# Interface substitutions in a minibinder designed against a YopX domain protein

The target was a YopX protein domain-containing protein from Flavobacteriales.

Target sequence: MTVHDLVGSYSIEGSNQEESSLPTYHGILTLSVDENNRIIAQWMIGEHQQNGTGFYKDQILVINFNYEGEDHTIYKGVAVYRCLNKDVLDGFWSEKHGNPLYLGSEYCERIQHSKILN

Starting binder sequence: METKFEKQLKALLAEFKKEAKKAGVKDAETFRREAFKALLQFLLEYMDDDDYNFDDAVKGFQYLYALPEEVEQ

Co-folded model of the target and the binder:
Amino acid sequence: MTVHDLVGSYSIEGSNQEESSLPTYHGILTLSVDENNRIIAQWMIGEHQQNGTGFYKDQILVINFNYEGEDHTIYKGVAVYRCLNKDVLDGFWSEKHGNPLYLGSEYCERIQHSKILN
Amino acid sequence: METKFEKQLKALLAEFKKEAKKAGVKDAETFRREAFKALLQFLLEYMDDDDYNFDDAVKGFQYLYALPEEVEQ
């Protein structure tokens, strides 16, 4: 599997850096590849957008992400995904402003075109 | 010449190996979660540094995914 196999959109669900690991958010992650074979990532979680750049090798994807908060502060984090296949990504993440005692989690499943239309 | 990022990453991964041997197979899942927390915090510290590189970050996680299997042998 190559980095190009990861291109597309994924339905995501995840949990924040909190004691509970139960899913608390959902959204869409869109991955593309630039001319240097780096991942470009965009999340939409509710009305909030996150952006990231990453690198894929041998089933591991690491993304450095950022987003703008309500106070216009830029928040930053790192996510790692195990790419089990091109359809499923299983990830953990942390933010600079998050509680370091807990992991964020994010499970990603590729959106099928027929599923979206139905 | 080895960068500060590379040197400290190697030291962190060596510590994970020692801790995995002490934990054995009975705490493998707990060990993995703690190791991911530590590696993510390390990468957060270096993500804006000129010495940061994604290839080493990916190798760090590849190493962590392999550690429980190596300790179980």

All structures and changes in binding described here came from computation, not from experiment.

## 1. Asp48→Gln and Tyr65→Asp

The first step introduced Asp48→Gln and Tyr65→Asp into the starting binder, the initial baseline, and gave a large predicted loss. Asp48, in the loop between the binder's second and third helices, had formed salt bridges with target Lys76 and Lys96, while Tyr65 in helix 3 had rested on target Ile60 and Arg82. The variant could not be placed reliably, but removing a complementary charge and putting a carboxylate beside a hydrophobic residue were both plausible costs.

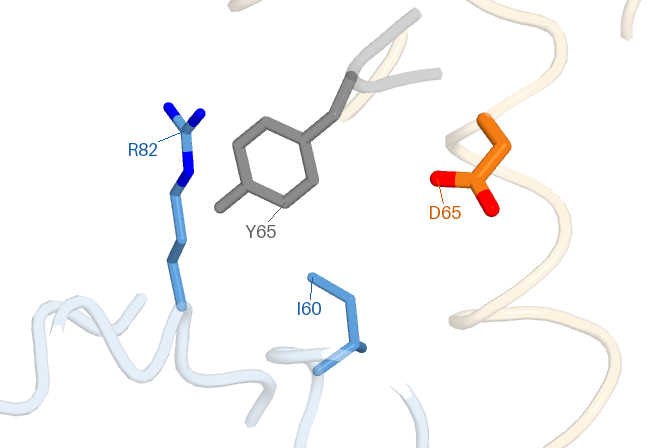
Tyr65→Asp near target Ile60 and Arg82, with the variant laid onto the earlier pose, the old side chain in gray, the new in orange and target residues in blue. Here and below, any dashes link polar atoms that lie close in one sampled model; the text follows the consensus of the predictions, so the two can differ.

## 2. Arg33→Met, Lys37→Met and Leu44→Ala

Three substitutions in helix 2, Arg33→Met, Lys37→Met and Leu44→Ala, brought a large predicted loss. Met33 lay against target Phe92, whereas the arginine had met Leu103. Met37 stayed on target Leu101, Tyr102 and Leu103 but could not repeat the lysine's hydrogen bond to the Leu101 backbone. Leu44 had covered target Gly77, Val78 and Ser94 through Lys96, of which alanine reached only Lys96. Both the missing bond and the thinner packing probably mattered.

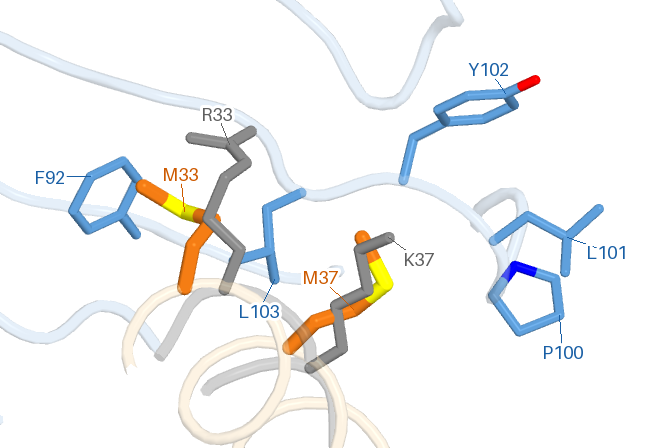
Lys37→Met and Arg33→Met beside target Phe92 and Pro100 through Leu103.

## 3. Leu40→Ala, Asp48→Trp and Phe54→Met

A large loss was predicted for Leu40→Ala, Asp48→Trp and Phe54→Met. Leu40 in helix 2 had sat on target Val78, Trp93 and Ser94, and Phe54 in helix 3 had spread across target Thr53, Gly54, Phe55, Val62 and Asn64. No dependable complex emerged. The step altered both hydrophobic patches and removed the charge at position 48, so the causes could not be separated.

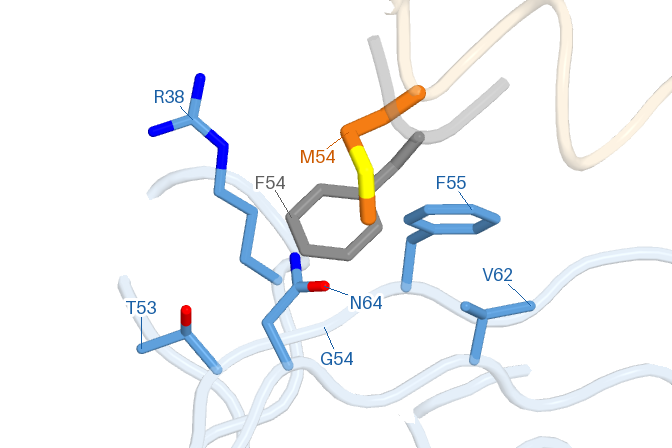
Phe54→Met with target Arg38, Thr53, Gly54, Phe55, Val62 and Asn64.

## 4. Gln41→Glu and Val58→Phe

Combining Gln41→Glu in helix 2 with Val58→Phe in helix 3 led to a large predicted loss. Glu41 remained on target Pro100 and added a hydrogen bond to Ser94. Val58 had fitted among target Phe55, Ile60 and Val62, but the phenylalanine left Val62 for Lys57, and binder Gln62 lost its hydrogen bond to the Lys57 backbone. The ring may have been too bulky to let the helix settle against these strands.

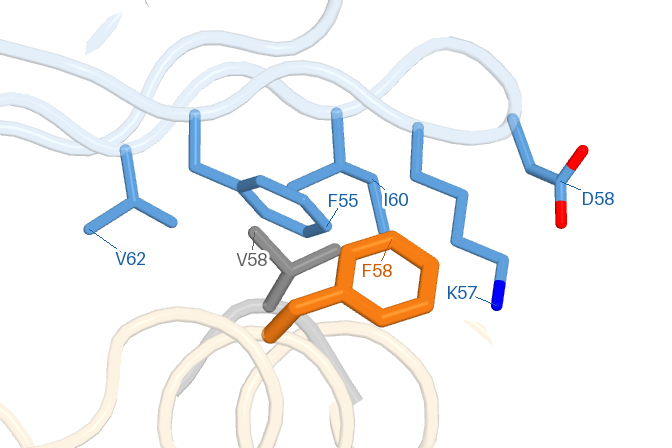
Val58→Phe among target Phe55, Lys57, Asp58, Ile60 and Val62.

## 5. Asp55→Arg and Gln62→Phe

The helix 3 pair Asp55→Arg and Gln62→Phe produced a large predicted loss. Asp55 had leaned on target Phe55, and Gln62 had touched target Ile60 while bonding to the Lys57 backbone. The variant's placement was uncertain. Phenylalanine could not have supplied that bond, and arginine may have been repelled by the nearby target Arg38.

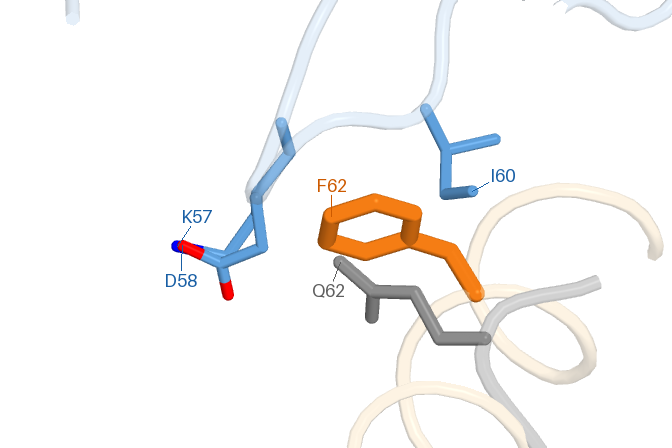
Gln62→Phe beside target Lys57, Asp58 and Ile60.

## 6. Gln41→Met, Val58→Thr and Phe61→Trp

With Gln41→Met, Val58→Thr and Phe61→Trp, the predicted loss was large. Gln41 had met target Pro100, while Val58 and Phe61, a turn apart in helix 3, had shared target Val62, with Phe61 extending to Val80. The variant had no well-defined binding mode. A hydroxyl at 58 and a wider ring at 61 may each have suited this nonpolar surface poorly.

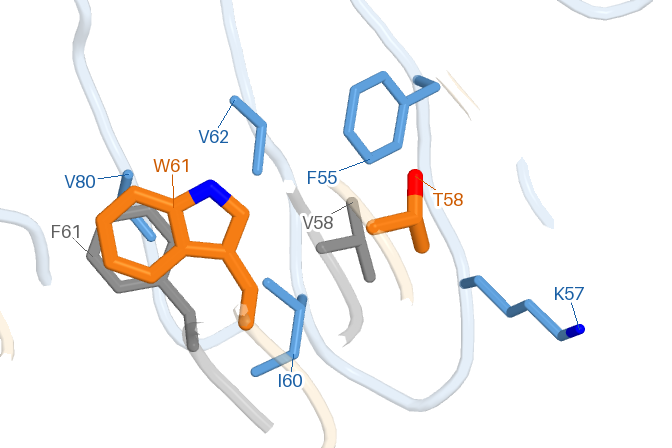
Phe61→Trp and Val58→Thr with target Phe55, Lys57, Ile60, Val62 and Val80.

## 7. Phe54→Asn and Val58→Tyr

Phe54→Asn together with Val58→Tyr resulted in a large predicted loss. Of the broad target patch beneath Phe54, asparagine retained only Phe55. Tyr58 hydrogen-bonded to target Asp58 but, like the phenylalanine in step 4, did not contact Val62, and the bond from binder Gln62 to target Lys57 disappeared. A new polar contact apparently could not compensate for uncovering hydrophobic surface.

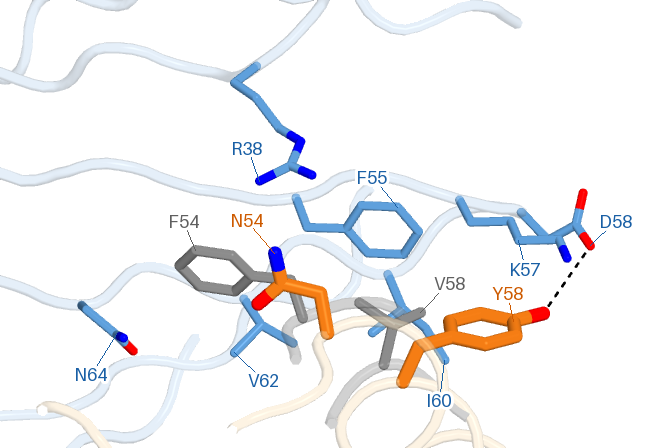
Val58→Tyr and Phe54→Asn near target Phe55, Lys57, Asp58, Ile60 and Val62.

## 8. Tyr52→Ser and Phe54→Met

This step paired Tyr52→Ser with Phe54→Met, for a large predicted loss. Tyr52, in the loop before helix 3, had both lain against and hydrogen-bonded to target Asn64, which Phe54 also touched. No trustworthy pose was obtained. Serine was probably too short to replace the tyrosine, although the flexible methionine, present in step 3 as well, may have contributed.

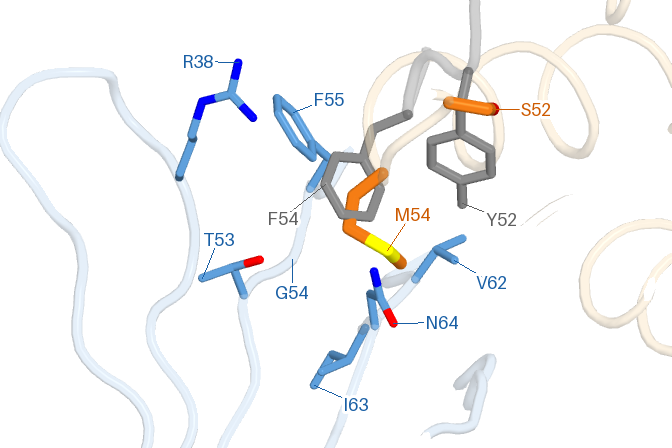
Phe54→Met and Tyr52→Ser near target Thr53, Gly54, Phe55, Val62 and Asn64.

## 9. Leu13→Ile, Met47→Gln and Val58→Ala

Leu13→Ile, Met47→Gln and Val58→Ala gave a clear predicted loss, though not a large one. Position 13, in helix 1, made no persistent target contact with either side chain. At the end of helix 2, Gln47 kept target Asn64 and bonded to the Gly77 backbone, but gave up the methionine's packing on Lys76, Val78 and Lys96. Ala58 reached only target Phe55. Reduced nonpolar contact at these two sites was the likeliest explanation.

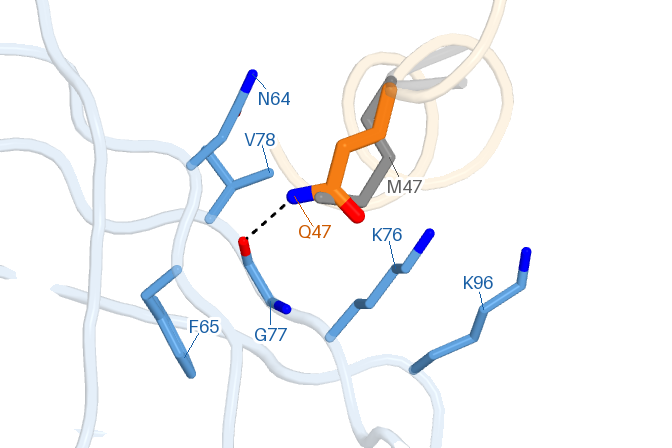
Met47→Gln with target Asn64, Lys76, Gly77, Val78 and Lys96.

## 10. Leu44→Asp, Asp48→Glu and Asp55→Trp

A large predicted loss followed Leu44→Asp, Asp48→Glu and Asp55→Trp. The binder could not be positioned with any certainty. Glu48 preserved the charge that had paired with target Lys76 and Lys96, whereas Trp55 put a bulky neutral ring where an acid had met target Phe55. Asp44 seemed the most disruptive, since it placed a charge where leucine had covered target Gly77 and Val78.

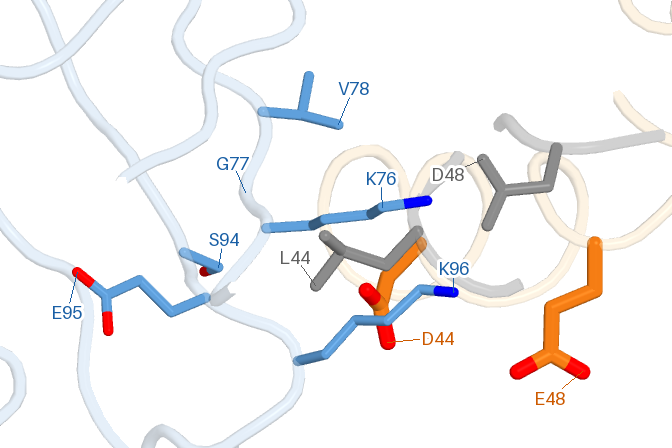
Leu44→Asp and Asp48→Glu, laid onto the earlier pose, near target Lys76, Gly77, Val78, Ser94, Glu95 and Lys96.

## 11. Phe36→Gln and Phe54→Ile

Phe36→Gln in helix 2 and Phe54→Ile in helix 3 gave a clear predicted gain, and the variant became the baseline. Phe36 had contacted target Val80 and Leu103; Gln36 lay instead on Phe92, which binder Phe61 now also reached. Ile54 kept target Gly54, Phe55 and Val62 while releasing Thr53 and Asn64. The contacts did not fully explain the gain, and neither substitution was tested alone. A compact, branched hydrophobe may have fitted position 54 better than flexible methionine or polar asparagine.

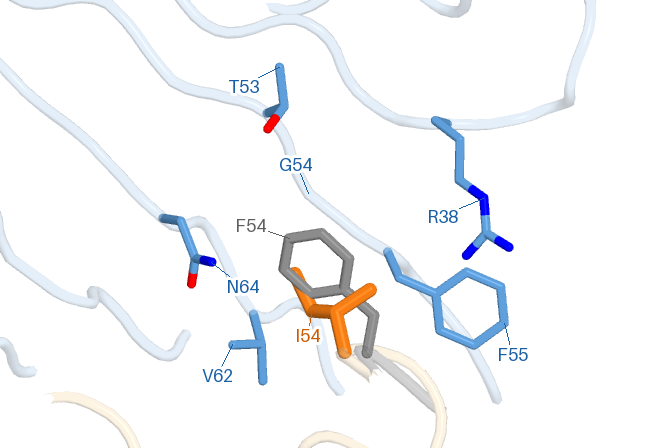
Phe54→Ile with target Arg38, Thr53, Gly54, Phe55, Val62 and Asn64.

## 12. Leu40→Pro and Ala57→Ile

Against the new baseline, Leu40→Pro and Ala57→Ile produced a large predicted loss. Leu40 had been seated on target Val78, Phe92, Trp93 and Ser94, while Ala57 in helix 3 had only grazed target Val62. No reliable complex was found. Proline, which lacks a backbone amide hydrogen, probably distorted helix 2, and isoleucine may have crowded the space around position 57.

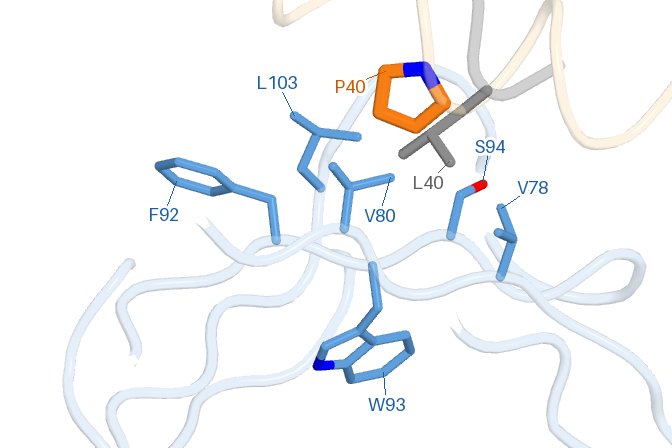
Leu40→Pro with target Val78, Val80, Phe92, Trp93, Ser94 and Leu103.

## 13. Ile54→Lys, Val58→Gly and Phe61→Lys

For Ile54→Lys, Val58→Gly and Phe61→Lys, the prediction was a large loss. These residues had formed a hydrophobic stripe along helix 3, each touching target Val62, with Phe55, Ile60, Val80 and Phe92 among their other partners. The variant's pose was unresolved, as might be expected when such a stripe is replaced by two charges and a helix-weakening glycine.

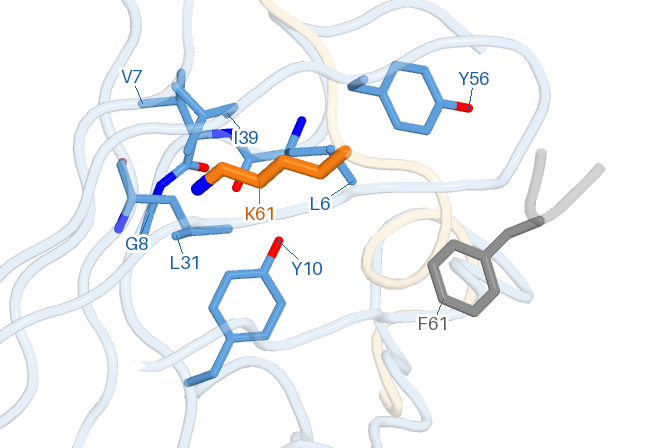
Phe61→Lys, with the variant laid onto the earlier pose and target Leu6, Val7, Gly8, Tyr10, Leu31, Ile39 and Tyr56 drawn.

## 14. Gln36→Glu and Tyr65→Met

Gln36→Glu and Tyr65→Met left predicted binding essentially unchanged, and the baseline was retained. Glu36 stayed on target Phe92 and formed a salt bridge with Arg82. Met65 kept target Ile60 but lost the tyrosine's contact with Arg82. The effects may have cancelled, or both may have been small; either way, an aromatic ring at 65 was dispensable in this combination.

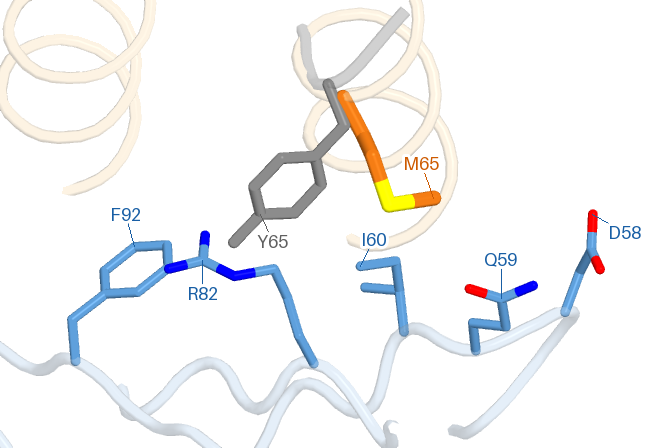
Tyr65→Met near target Asp58, Gln59, Ile60, Arg82 and Phe92.

## 15. Arg33→Ala, Val58→Ile and Tyr65→Phe

The combination of Arg33→Ala, Val58→Ile and Tyr65→Phe incurred a large predicted loss. Ala33 gave up only a marginal contact with target Leu103, and Phe65 kept target Ile60 and Arg82 while adding Phe92. Ile58, however, left target Phe55 and Val62 and lay on Lys57 and Ile60. Binder Phe61 also lost target Val62, and binder Gln62 bonded to target Asp58 in place of Lys57. This resembled steps 4 and 7, suggesting that even one extra carbon at 58 could unseat helix 3.

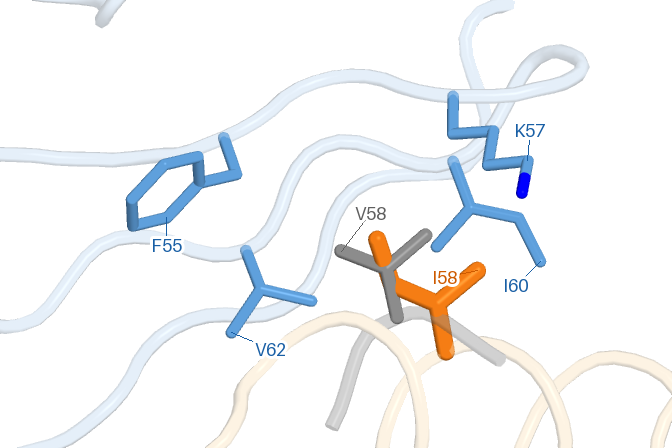
Val58→Ile among target Phe55, Lys57, Ile60 and Val62.

## 16. Met1→Gly, Gln41→Leu and Asp55→Glu

A clear gain was predicted for Met1→Gly, Gln41→Leu and Asp55→Glu, and all three were carried forward as the baseline. Position 1 made no lasting target contact. Leu41 sat on target Pro100 as glutamine had, and Glu55 kept the contact with target Phe55 and the salt bridge to Arg38 that Asp55 made in the preceding baseline. Elsewhere, binder Leu40 gained target Val80, binder Phe61 lost target Phe92, and binder Arg32 approached the like-charged target Arg82. Leucine may have matched the nonpolar proline ring better, and glutamate may have reached Arg38 more easily, but the contacts singled out neither.

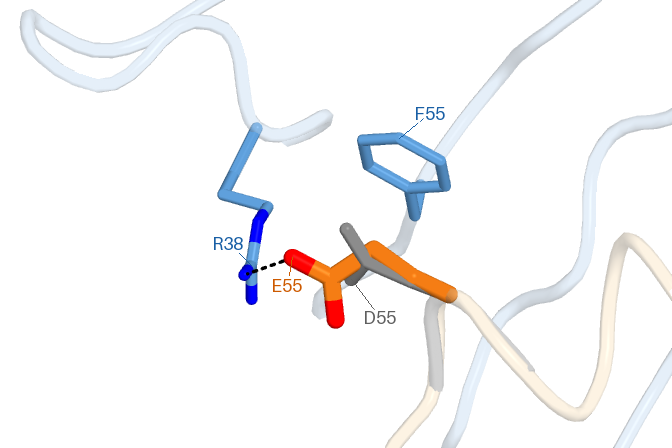
Asp55→Glu beside target Arg38 and Phe55.

## 17. Lys37→Arg and Phe61→Ile

Lys37→Arg and Phe61→Ile brought a large predicted loss, although each kept its residue's general character. Lys37 had bonded to the backbone of target Leu101 and packed against Leu101 and Leu103, and Phe61 had spanned target Val62 and Val80. Without a credible pose the cause remained uncertain. The guanidinium group may have fitted the target loop poorly, or isoleucine may have been too short to bridge the valines.

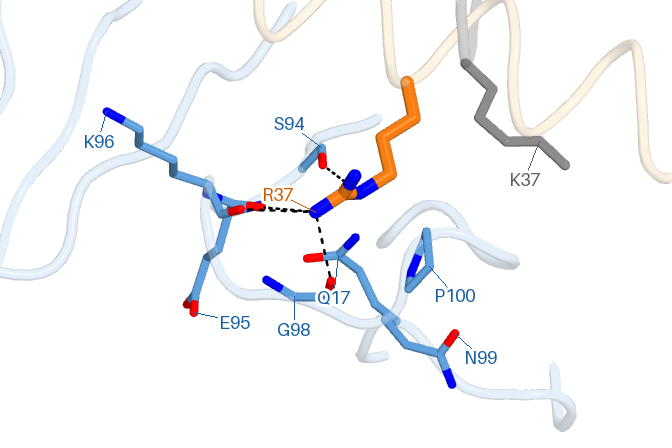
Lys37→Arg with target Gln17, Ser94, Glu95, Lys96, Gly98, Asn99 and Pro100.

## 18. Leu40→Gln, Asp48→Gln and Gln62→Lys

The predicted loss from Leu40→Gln, Asp48→Gln and Gln62→Lys was large, and the binder shifted on the target. Gln40 left target Val78, Val80 and Trp93, touching only Phe92 and Leu103. Gln48 exchanged the salt bridges with target Lys76 and Lys96 for hydrogen bonds to Ser94. Lys62 paired with target Asp58 instead of the Lys57 backbone. The new polar contacts seemed a poor substitute for those that had held the earlier pose.

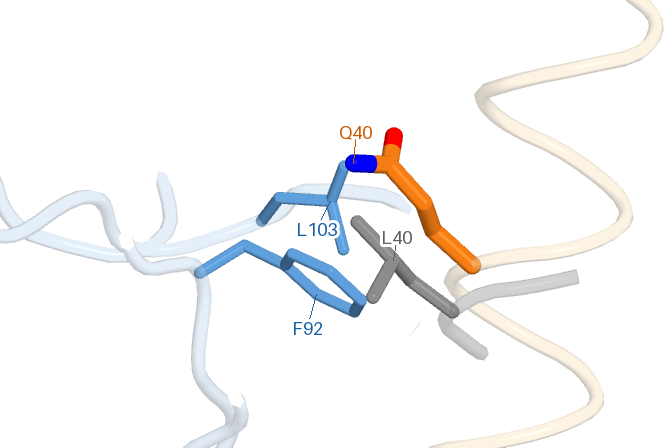
Leu40→Gln near target Phe92 and Leu103, with the old binder laid onto the new pose.

## 19. Val25→Pro, Arg33→Ile and Lys59→Asp

Val25→Pro, Arg33→Ile and Lys59→Asp made no appreciable difference to predicted binding and were not adopted. Loop position 25 stayed clear of the target, and Ile33 brushed target Leu103 as lightly as arginine had. Asp59 in helix 3 formed a new salt bridge with target Lys57, while binder Leu40 lost target Val80 and binder Phe61 regained target Phe92. The salt bridge may have been too exposed to solvent to add much.

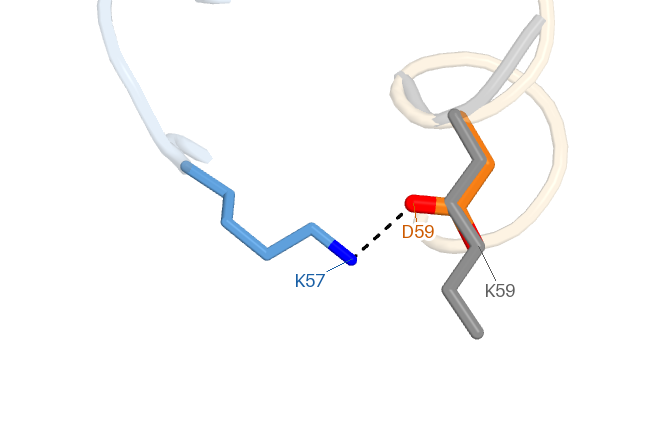
Lys59→Asp beside target Lys57.

## The resulting design and the target's preferences

The best design was that of step 16, carrying Met1→Gly, Phe36→Gln, Gln41→Leu, Phe54→Ile and Asp55→Glu. It showed a large predicted gain over the starting binder, with a confidently modelled interface.

Final binder sequence: GETKFEKQLKALLAEFKKEAKKAGVKDAETFRREAQKALLLFLLEYMDDDDYNIEDAVKGFQYLYALPEEVEQ

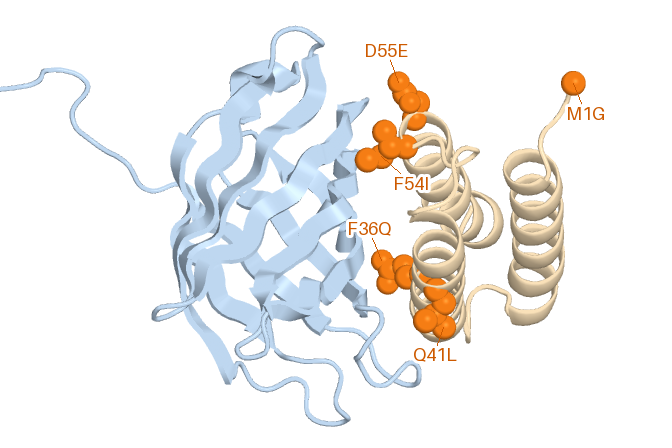
The whole final complex, with the target in pale blue, the binder in pale orange and side chains that differ from the start as orange spheres.

Because substitutions were always made in groups, the preferences at individual positions remain inferences. The predictions favored two helices laying closely fitted hydrophobic side chains on the target's strands. In helix 2, binder Leu40, Leu43, Leu44 and Met47 surrounded target Val78, and Leu41 met target Pro100. In helix 3, binder Ile54, Val58 and Phe61 converged on target Val62, flanked by Phe55, Ile60 and Val80. Position 58 appeared especially particular, since every variant with a larger, smaller or more polar residue there gave a predicted loss.

Around this core, the predictions favored acids at binder positions 48 and 55, facing target Lys76 and Lys96 and target Arg38 respectively. They also favored keeping the hydrogen bonds from binder Lys37, Tyr52 and Gln62 to the target's Leu101 backbone, Asn64 and Lys57 backbone. Binder position 36 accepted glutamine or glutamate against target Phe92, and positions 33 and 65 allowed some variation. The predictions disfavored shrinking the core residues or making them polar, putting proline or glycine within the contacting helices, and trading hydrophobic packing for new hydrogen bonds or salt bridges.